# Fitting a nanobody to a DUF503 protein

How can a binder grip a surface where opposite charges sit beside polar and greasy side chains? That is the problem posed by this site on a DUF503 domain-containing protein from a Marinimicrobia bacterium, where a stretch of strand runs next to a helix.

Target sequence: MAVGILHLELRLLSPRSLKEKRSILKPLKNYLQKTHGVSVAEVEHQDSWQLTGLEIALVSNDRSFLQTALSQLSRSLENKFPVMLSREQVELR

Starting nanobody: QVQLQESGGGLVQAGGSLRVSCAASGRTSSIYTMAWFRQAPGKEREFLAAMKRSGRTYYGDSVRGRFTISRDYAKNSVDLQLDGLRPEDTAVYYCAAAEWFYRDFAPENYDYWGQGTQVTVSS

Folding the sequences together gives this model.
């Protein structure tokens, strides 16, 4: 049994206020939860409209699956939302 | 700690090819990104190529199409194939590694550096 954590920093391309940021992040978090079965929380940059720091978690007994599933999420998000990857790291516990 | 060691540098004629290799040792499970930079005398380090743990690759504009980053599983190394070499490619080539992937490829994002390998391209 392992826990995979994707540490993800995204740049938000359009918002000019925290209200506009939330209108992007709410559907983004729902997409992650519903489509990829992951838990997600914003853990950094809560006061910035230009950046968000997310932690994304998944549990499995297959470490290879965790690495693969989490490693592809940033590209999926860039394809569906007005965001761009700033930095990322996958951690297995 | 992670230690990086480059190899494969040397003297080559213009138009030629060379492969440089980077071997990593120590706590390598912490490495998320491997990258190649170069530095010519009097110039700043220039980003050439990077590879994430997943194998996805990125290239600097000046070398796109001529240089190829790859992983050699037999040697447990990350290699840079240098094709179509020109005298202006003469530089010390550095391997770097980071615990994160950063999109901007700035040298300060990299936690570990090799000592460098000299590549000299004669006319």
């Amino acid at each position: 049994m392992a826990v995979g954590i994707l540490h993800l920093e995204l740049r938000l391309l359009s918002p000019r206020s925290l209200k506009e940021k939330r209108s992007i992040l709410k559907p983004l978090k729902n997409y992650l939860q519903k489509t990829h079965g992951v838990s997600v929380a914003e853990v950094e940059h809560q006061d910035s409209w230009q950046l968000t720091g997310l932690e994304i978690a998944l549990v499995s007994n297959d470490r290879s699956f965790l690495q693969t599933a989490l490693s592809q999420l940033s590209r999926s998000l860039e394809n569906k939302f007005p965001v761009m990857l700033s930095r990322e790291q996958v951690e297995l516990r | 700690q992670v230690q990086l060691q480059e190899s494969g540098g040397g003297l080559v004629q213009a138009g030629g090819s060379l492969r440089v290799s980077c071997a990593a040792s120590g706590r390598t499970s912490s490495i998320y990104t491997m990258a190649w930079f170069r530095q010519a005398p009097g110039k700043e380090r220039e980003f050439l190529a990077a590879m994430k743990r997943s194998g996805r690759t990125y290239y600097g504009d000046s070398v796109r199409g001529r240089f190829t980053i790859s992983r050699d599983y037999a040697k447990n190394s990350v290699d840079l194939q240098l094709d179509g070499l020109r005298p202006e490619d003469t530089a010390v080539y550095y391997c770097a590694a980071a615990e994160w992937f950063y999109r901007d490829f700035a040298p300060e994002n990299y936690d570990y550096w090799g000592q460098g390998t000299q590549v000299t391209v004669s006319s």

Residues are numbered sequentially along each chain, without an antibody numbering scheme. All structures and effects on binding here come from calculation, not experiment. Substitutions are always in the nanobody, and each mutant is built from and compared with the running best, initially the starting design.

## Tyr102→Asn

Tyr102, in the CDR3 loop, lies against the target's Arg87. Can a small amide replace its ring?

Prediction: Binding weakens, and the model finds no reliable pose. The ring may help seat the loop in this design.

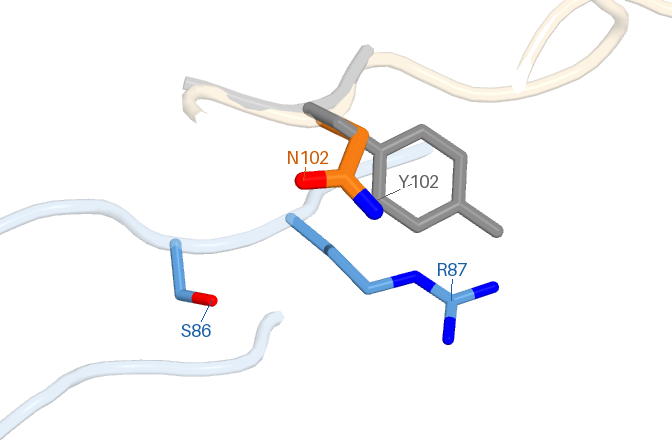
Tyr102→Asn beside target Ser86 and Arg87, with the old side chain gray, the new one orange and the target blue. The close-ups each come from a single predicted structure, whose polar contacts are dashed; the discussion ignores those that don't recur across predictions.

## Tyr32→Lys + Arg103→His

Tyr32 in CDR1 hydrogen-bonds to target Glu88 and rests on Glu88, Gln89 and Val90. Arg103 in CDR3 forms a salt bridge with target Glu78 and a backbone hydrogen bond with Ser86. What happens when both change?

Prediction: The calculation strongly disfavors the pair. The nanobody's placement becomes uncertain, and the loss cannot be divided between the substitutions.

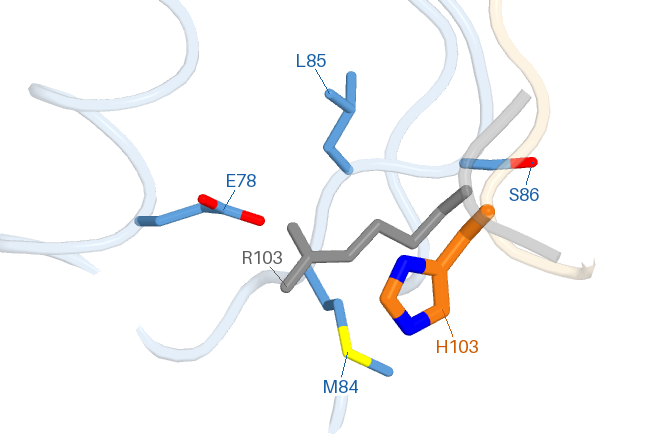
Arg103→His, overlaid on the earlier pose, near target Glu78, Met84, Leu85 and Ser86.

## Tyr32→Arg

Tyr32 donates a hydrogen bond to the target's acidic Glu88. How does a positive side chain fare here?

Prediction: The modelled interface deteriorates sharply, leaving no dependable pose. A nearby opposite charge is evidently not enough; arginine may be too long to fit.

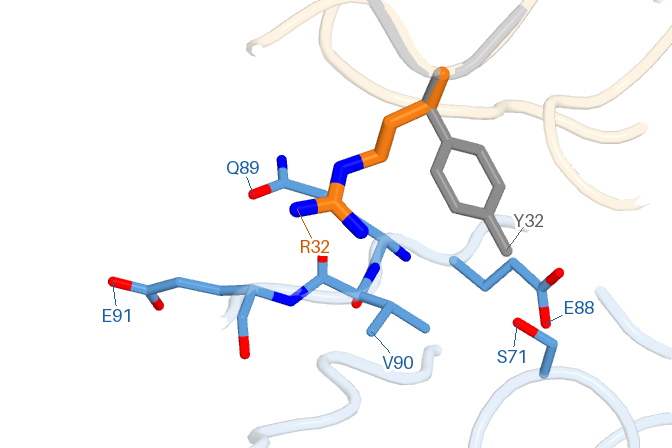
Tyr32→Arg, overlaid on the earlier pose, near target Glu88, Gln89 and Val90.

## Arg56→Ser + Tyr102→Asp

Arg56 in CDR2 sits close to a like charge, target Arg75, while Tyr102 leans on target Arg87. What follows from removing a positive charge and adding a negative one?

Prediction: The modelled interaction is essentially unchanged. Ser56 only grazes Arg75, and Asp102 lies against Arg87 and forms a salt bridge with it. Gains and losses may cancel, and the starting design remains the running best.

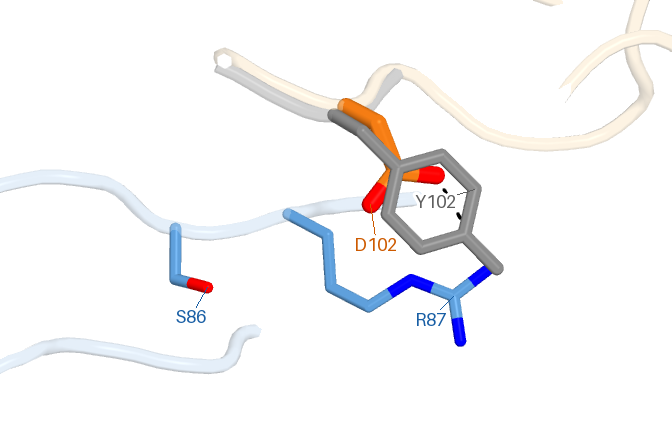
Tyr102→Asp beside target Ser86 and Arg87.

## Lys52→Leu

Lys52 in CDR2 forms a salt bridge with target Glu88. What does an uncharged, greasy side chain do in its place?

Prediction: The substitution is predicted to strengthen binding, and this mutant becomes the running best. Leu52 hardly reaches Glu88, so the contacts do not explain the gain. Perhaps the salt bridge did not repay the cost of pulling lysine away from water.

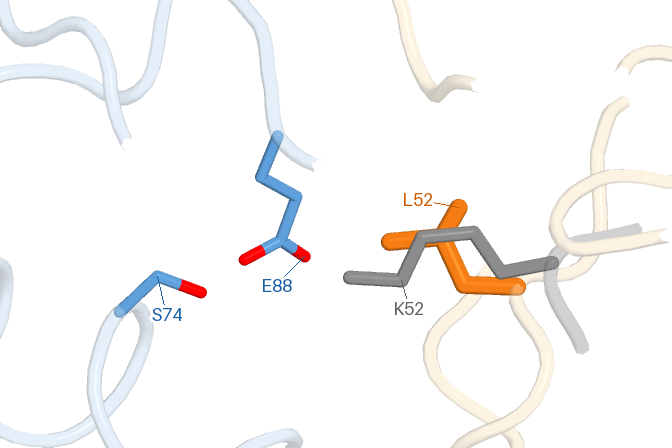
Lys52→Leu near target Ser74 and Glu88.

## Phe101→Val

Phe101 in CDR3 presses against target Leu85 and Glu88, and its backbone hydrogen-bonds to that of Glu88. Will a smaller hydrophobic residue serve?

Prediction: The modelled interaction gets much weaker, with no well-defined pose. Valine could make the same backbone bond, so the ring's reach and surface probably matter.

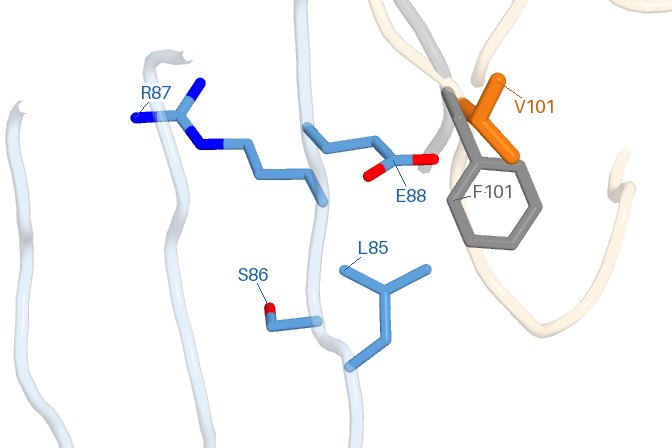
Phe101→Val beside the target strand from Leu85 to Glu88.

## Arg103→Gly

In the running best, Arg103 rests on target Ser86, and their backbones share a hydrogen bond. Is the backbone alone sufficient?

Prediction: The calculation disfavors glycine. The backbone bond survives, but the packing on Ser86 goes, as does a hydrogen bond from the nanobody's Arg53 to target Gln67. Lost surface and a floppier loop may both contribute.

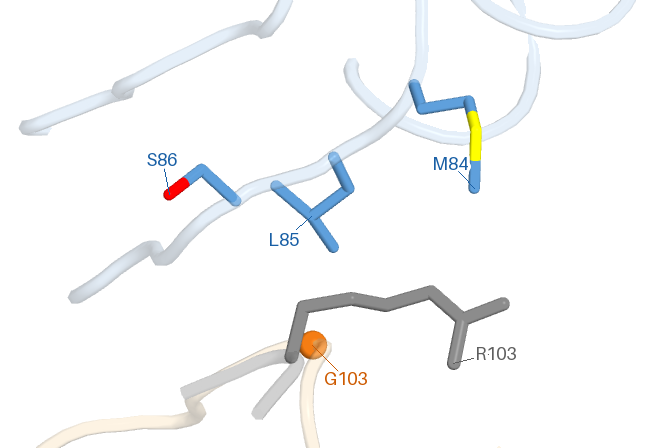
Arg103→Gly near target Met84, Leu85 and Ser86.

## Tyr32→Arg with Leu52 in place

Tyr32 still contacts target Glu88, Gln89 and Val90, but Lys52 no longer pairs with Glu88. Does that change how arginine is received?

Prediction: Binding again weakens greatly, and the pose is unresolved. Competition with Lys52 therefore seems an unlikely explanation for the earlier result.

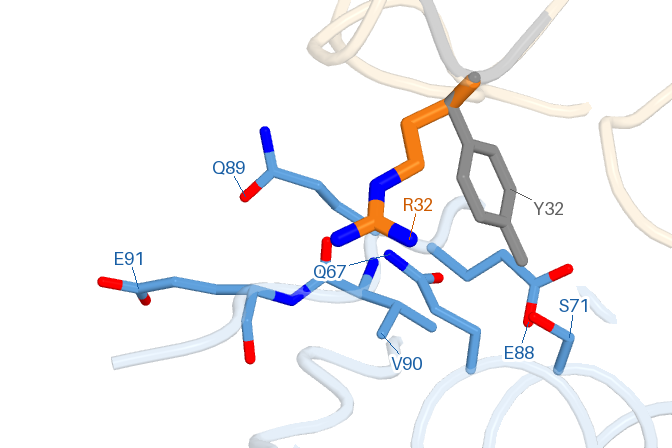
Tyr32→Arg, overlaid on the earlier pose, near target Gln67, Ser71 and Glu88 to Glu91.

## Tyr32→Leu

Tyr32 offers both packing and a hydroxyl for target Glu88. What if the position is purely hydrophobic?

Prediction: The modelled interface deteriorates. Leu32 keeps only the packing on Glu88. CDR2 gains contacts with target Ser71, Gln72 and Arg75, but Arg53 loses its hydrogen bond to Gln67, Glu99 its backbone bond to Gln89, and Trp100 its contact with Arg87. Without a polar group here, the nanobody appears to shift.

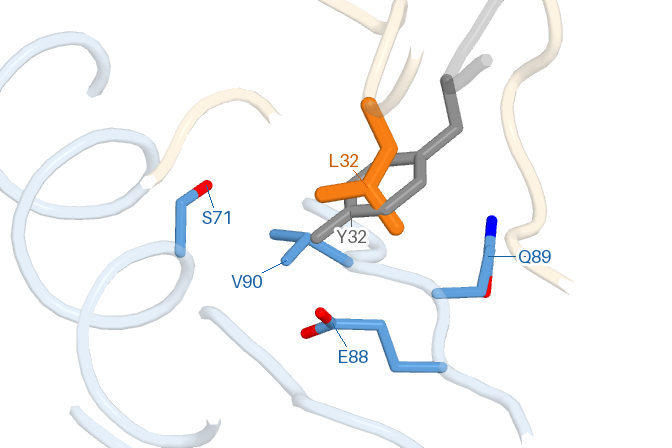
Tyr32→Leu near target Ser71, Glu88, Gln89 and Val90.

## Arg53→Leu + Tyr102→Asn

Arg53 in CDR2 lies against target Gln67 and hydrogen-bonds to it, while Tyr102 rests on Arg87. How do these two smaller residues fare together?

Prediction: The modelled interaction gets stronger, and both substitutions enter the running best. Leu53 stays against Gln67 without the hydrogen bond, and Asn102 stays against Arg87. Asn102 alone was disfavored in the starting design, so it is tempting to credit Leu53, but the background has also changed and neither is isolated here.

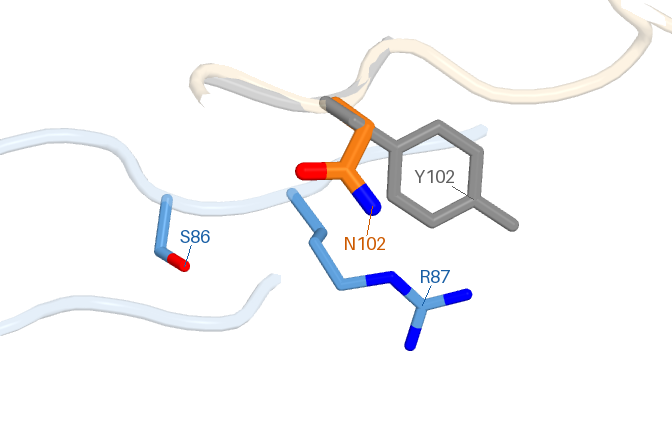
Tyr102→Asn beside target Ser86 and Arg87.

## Leu52→Ile

Leu52 makes only glancing contact with target Glu88. Does swapping it for its isomer matter?

Prediction: Isoleucine is predicted to weaken binding. Its contact with Glu88 is just as faint, so the cause may lie within the nanobody, where branching next to the backbone could disturb the loop.

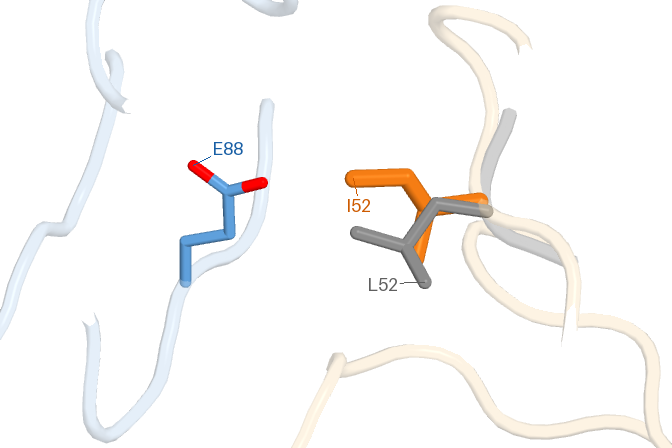
Leu52→Ile near target Glu88.

## Tyr32→Trp

Tyr32 spans target Glu88 to Val90 and hydrogen-bonds to Glu88. What about a larger ring that can also donate a hydrogen bond?

Prediction: Tryptophan is heavily disfavored by the calculation. It bonds to Glu88 and contacts Ser71, Glu88 and Val90, while the nanobody's Ser29 gains a backbone bond to Gln67. However, Trp100 loses contact with target His7 and Glu88, and Glu99 loses its backbone bond to Gln89. The extra bulk probably displaces CDR3.

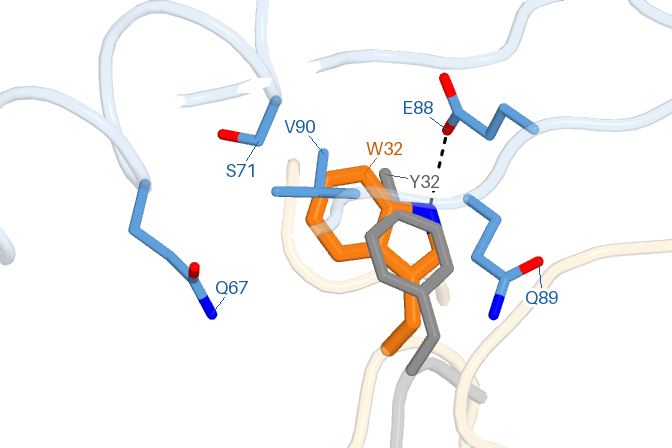
Tyr32→Trp among target Gln67, Ser71, Glu88, Gln89 and Val90.

## Leu53→Lys + Arg103→Trp

Leu53 lies against target Gln67. Arg103 now forms a salt bridge with Glu78, covers Met84 and Ser86, and keeps its backbone bond to Ser86. Can the positive charge move from one loop to the other?

Prediction: The modelled interface deteriorates severely, and no trustworthy pose emerges. Losing the salt bridge or restoring charge at position 53 could be responsible.

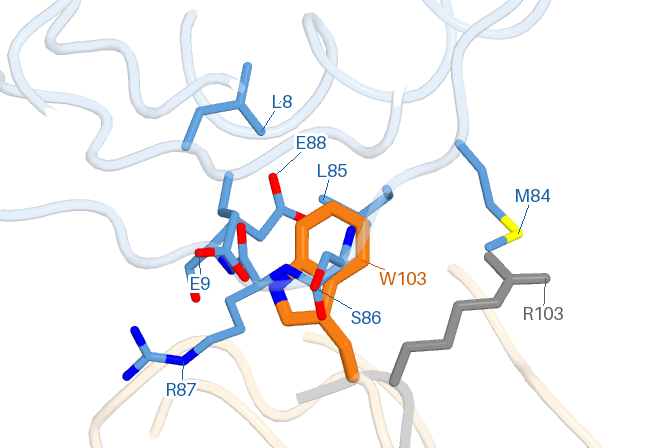
Arg103→Trp, overlaid on the earlier pose, near target Leu8, Glu9 and Met84 to Glu88.

## Tyr32→Asn

Tyr32 retains its hydrogen bond to target Glu88 and its packing from Glu88 to Val90. How does a short, neutral, polar residue compare?

Prediction: The modelled interface improves, making this the running best. Asn32 lies against Gln89 and hydrogen-bonds to the backbone of Val90, although Glu99 loses its backbone bond to Gln89. A compact amide seems to reach the strand's edge without the bulk of arginine or tryptophan, making a bond that leucine's side chain cannot.

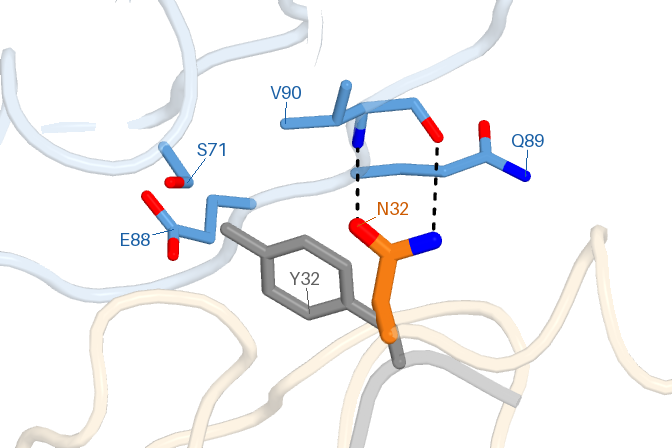
Tyr32→Asn near target Ser71, Glu88, Gln89 and Val90.

## Thr33→Val

Thr33 in CDR1 has no persistent contact with the target. Does trading its hydroxyl for a methyl group register?

Prediction: Binding stays about level. Valine has a similar shape and likewise makes no lasting contact, so Thr33 is kept.

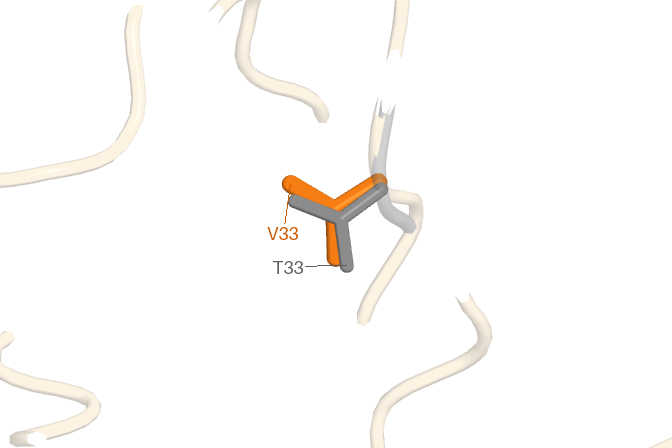
Thr33→Val, with no target residue close enough to show.

## Glu99→Leu

Glu99 in CDR3 now only brushes target Glu88 and Gln89. What comes of removing its negative charge?

Prediction: The calculation shows no real preference. Leu99 is just as peripheral, suggesting that this side chain contributes little, and Glu99 stays.

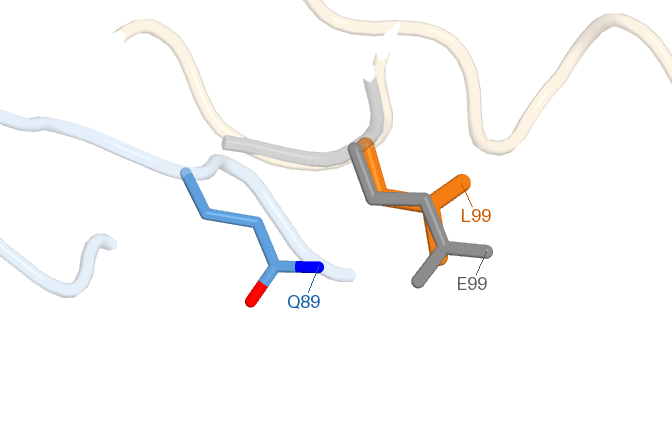
Glu99→Leu near target Gln89.

## What this target wants

The best design overall carries Tyr32→Asn + Lys52→Leu + Arg53→Leu + Tyr102→Asn. It is predicted to bind far more strongly than the start, and its interface is modelled with confidence.

Final nanobody: QVQLQESGGGLVQAGGSLRVSCAASGRTSSINTMAWFRQAPGKEREFLAAMLLSGRTYYGDSVRGRFTISRDYAKNSVDLQLDGLRPEDTAVYYCAAAEWFNRDFAPENYDYWGQGTQVTVSS

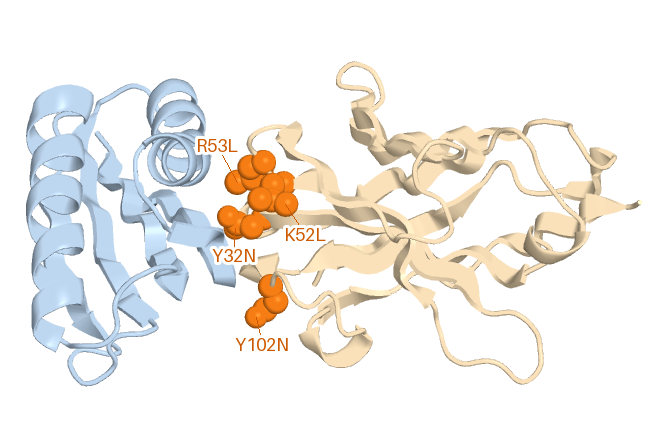
The final complex, with the target pale blue, the nanobody pale orange and the changed side chains as orange spheres.

The predictions favor a CDR3 that pairs with the target strand through the backbones of positions 101 and 103. Position 101 calls for a large hydrophobic ring against target Leu85, and position 103 for an arginine that covers Met84 and Ser86 and reaches Glu78. Trp100, never varied, contacts target His7 and Arg87 to Gln89. Asn102 hydrogen-bonds to Arg87, though its value may depend on the rest of the design.

Around this core, the calculations prefer a small, neutral amide at position 32, bonded to the backbone of target Val90, and leucine over lysine or isoleucine at position 52. Leu53, introduced together with Asn102, lies against target Gln67 and Val90. Ser54 and Arg56 meet the helix, where Arg56 forms a salt bridge with Glu78 despite its closeness to Arg75.

The models argue against shrinking position 101 to valine or 103 to glycine, and against arginine, tryptophan or leucine at position 32. They also caution against adding positive charge simply because Glu88 is near: in these predictions, fit appears to count for more than matching every charge.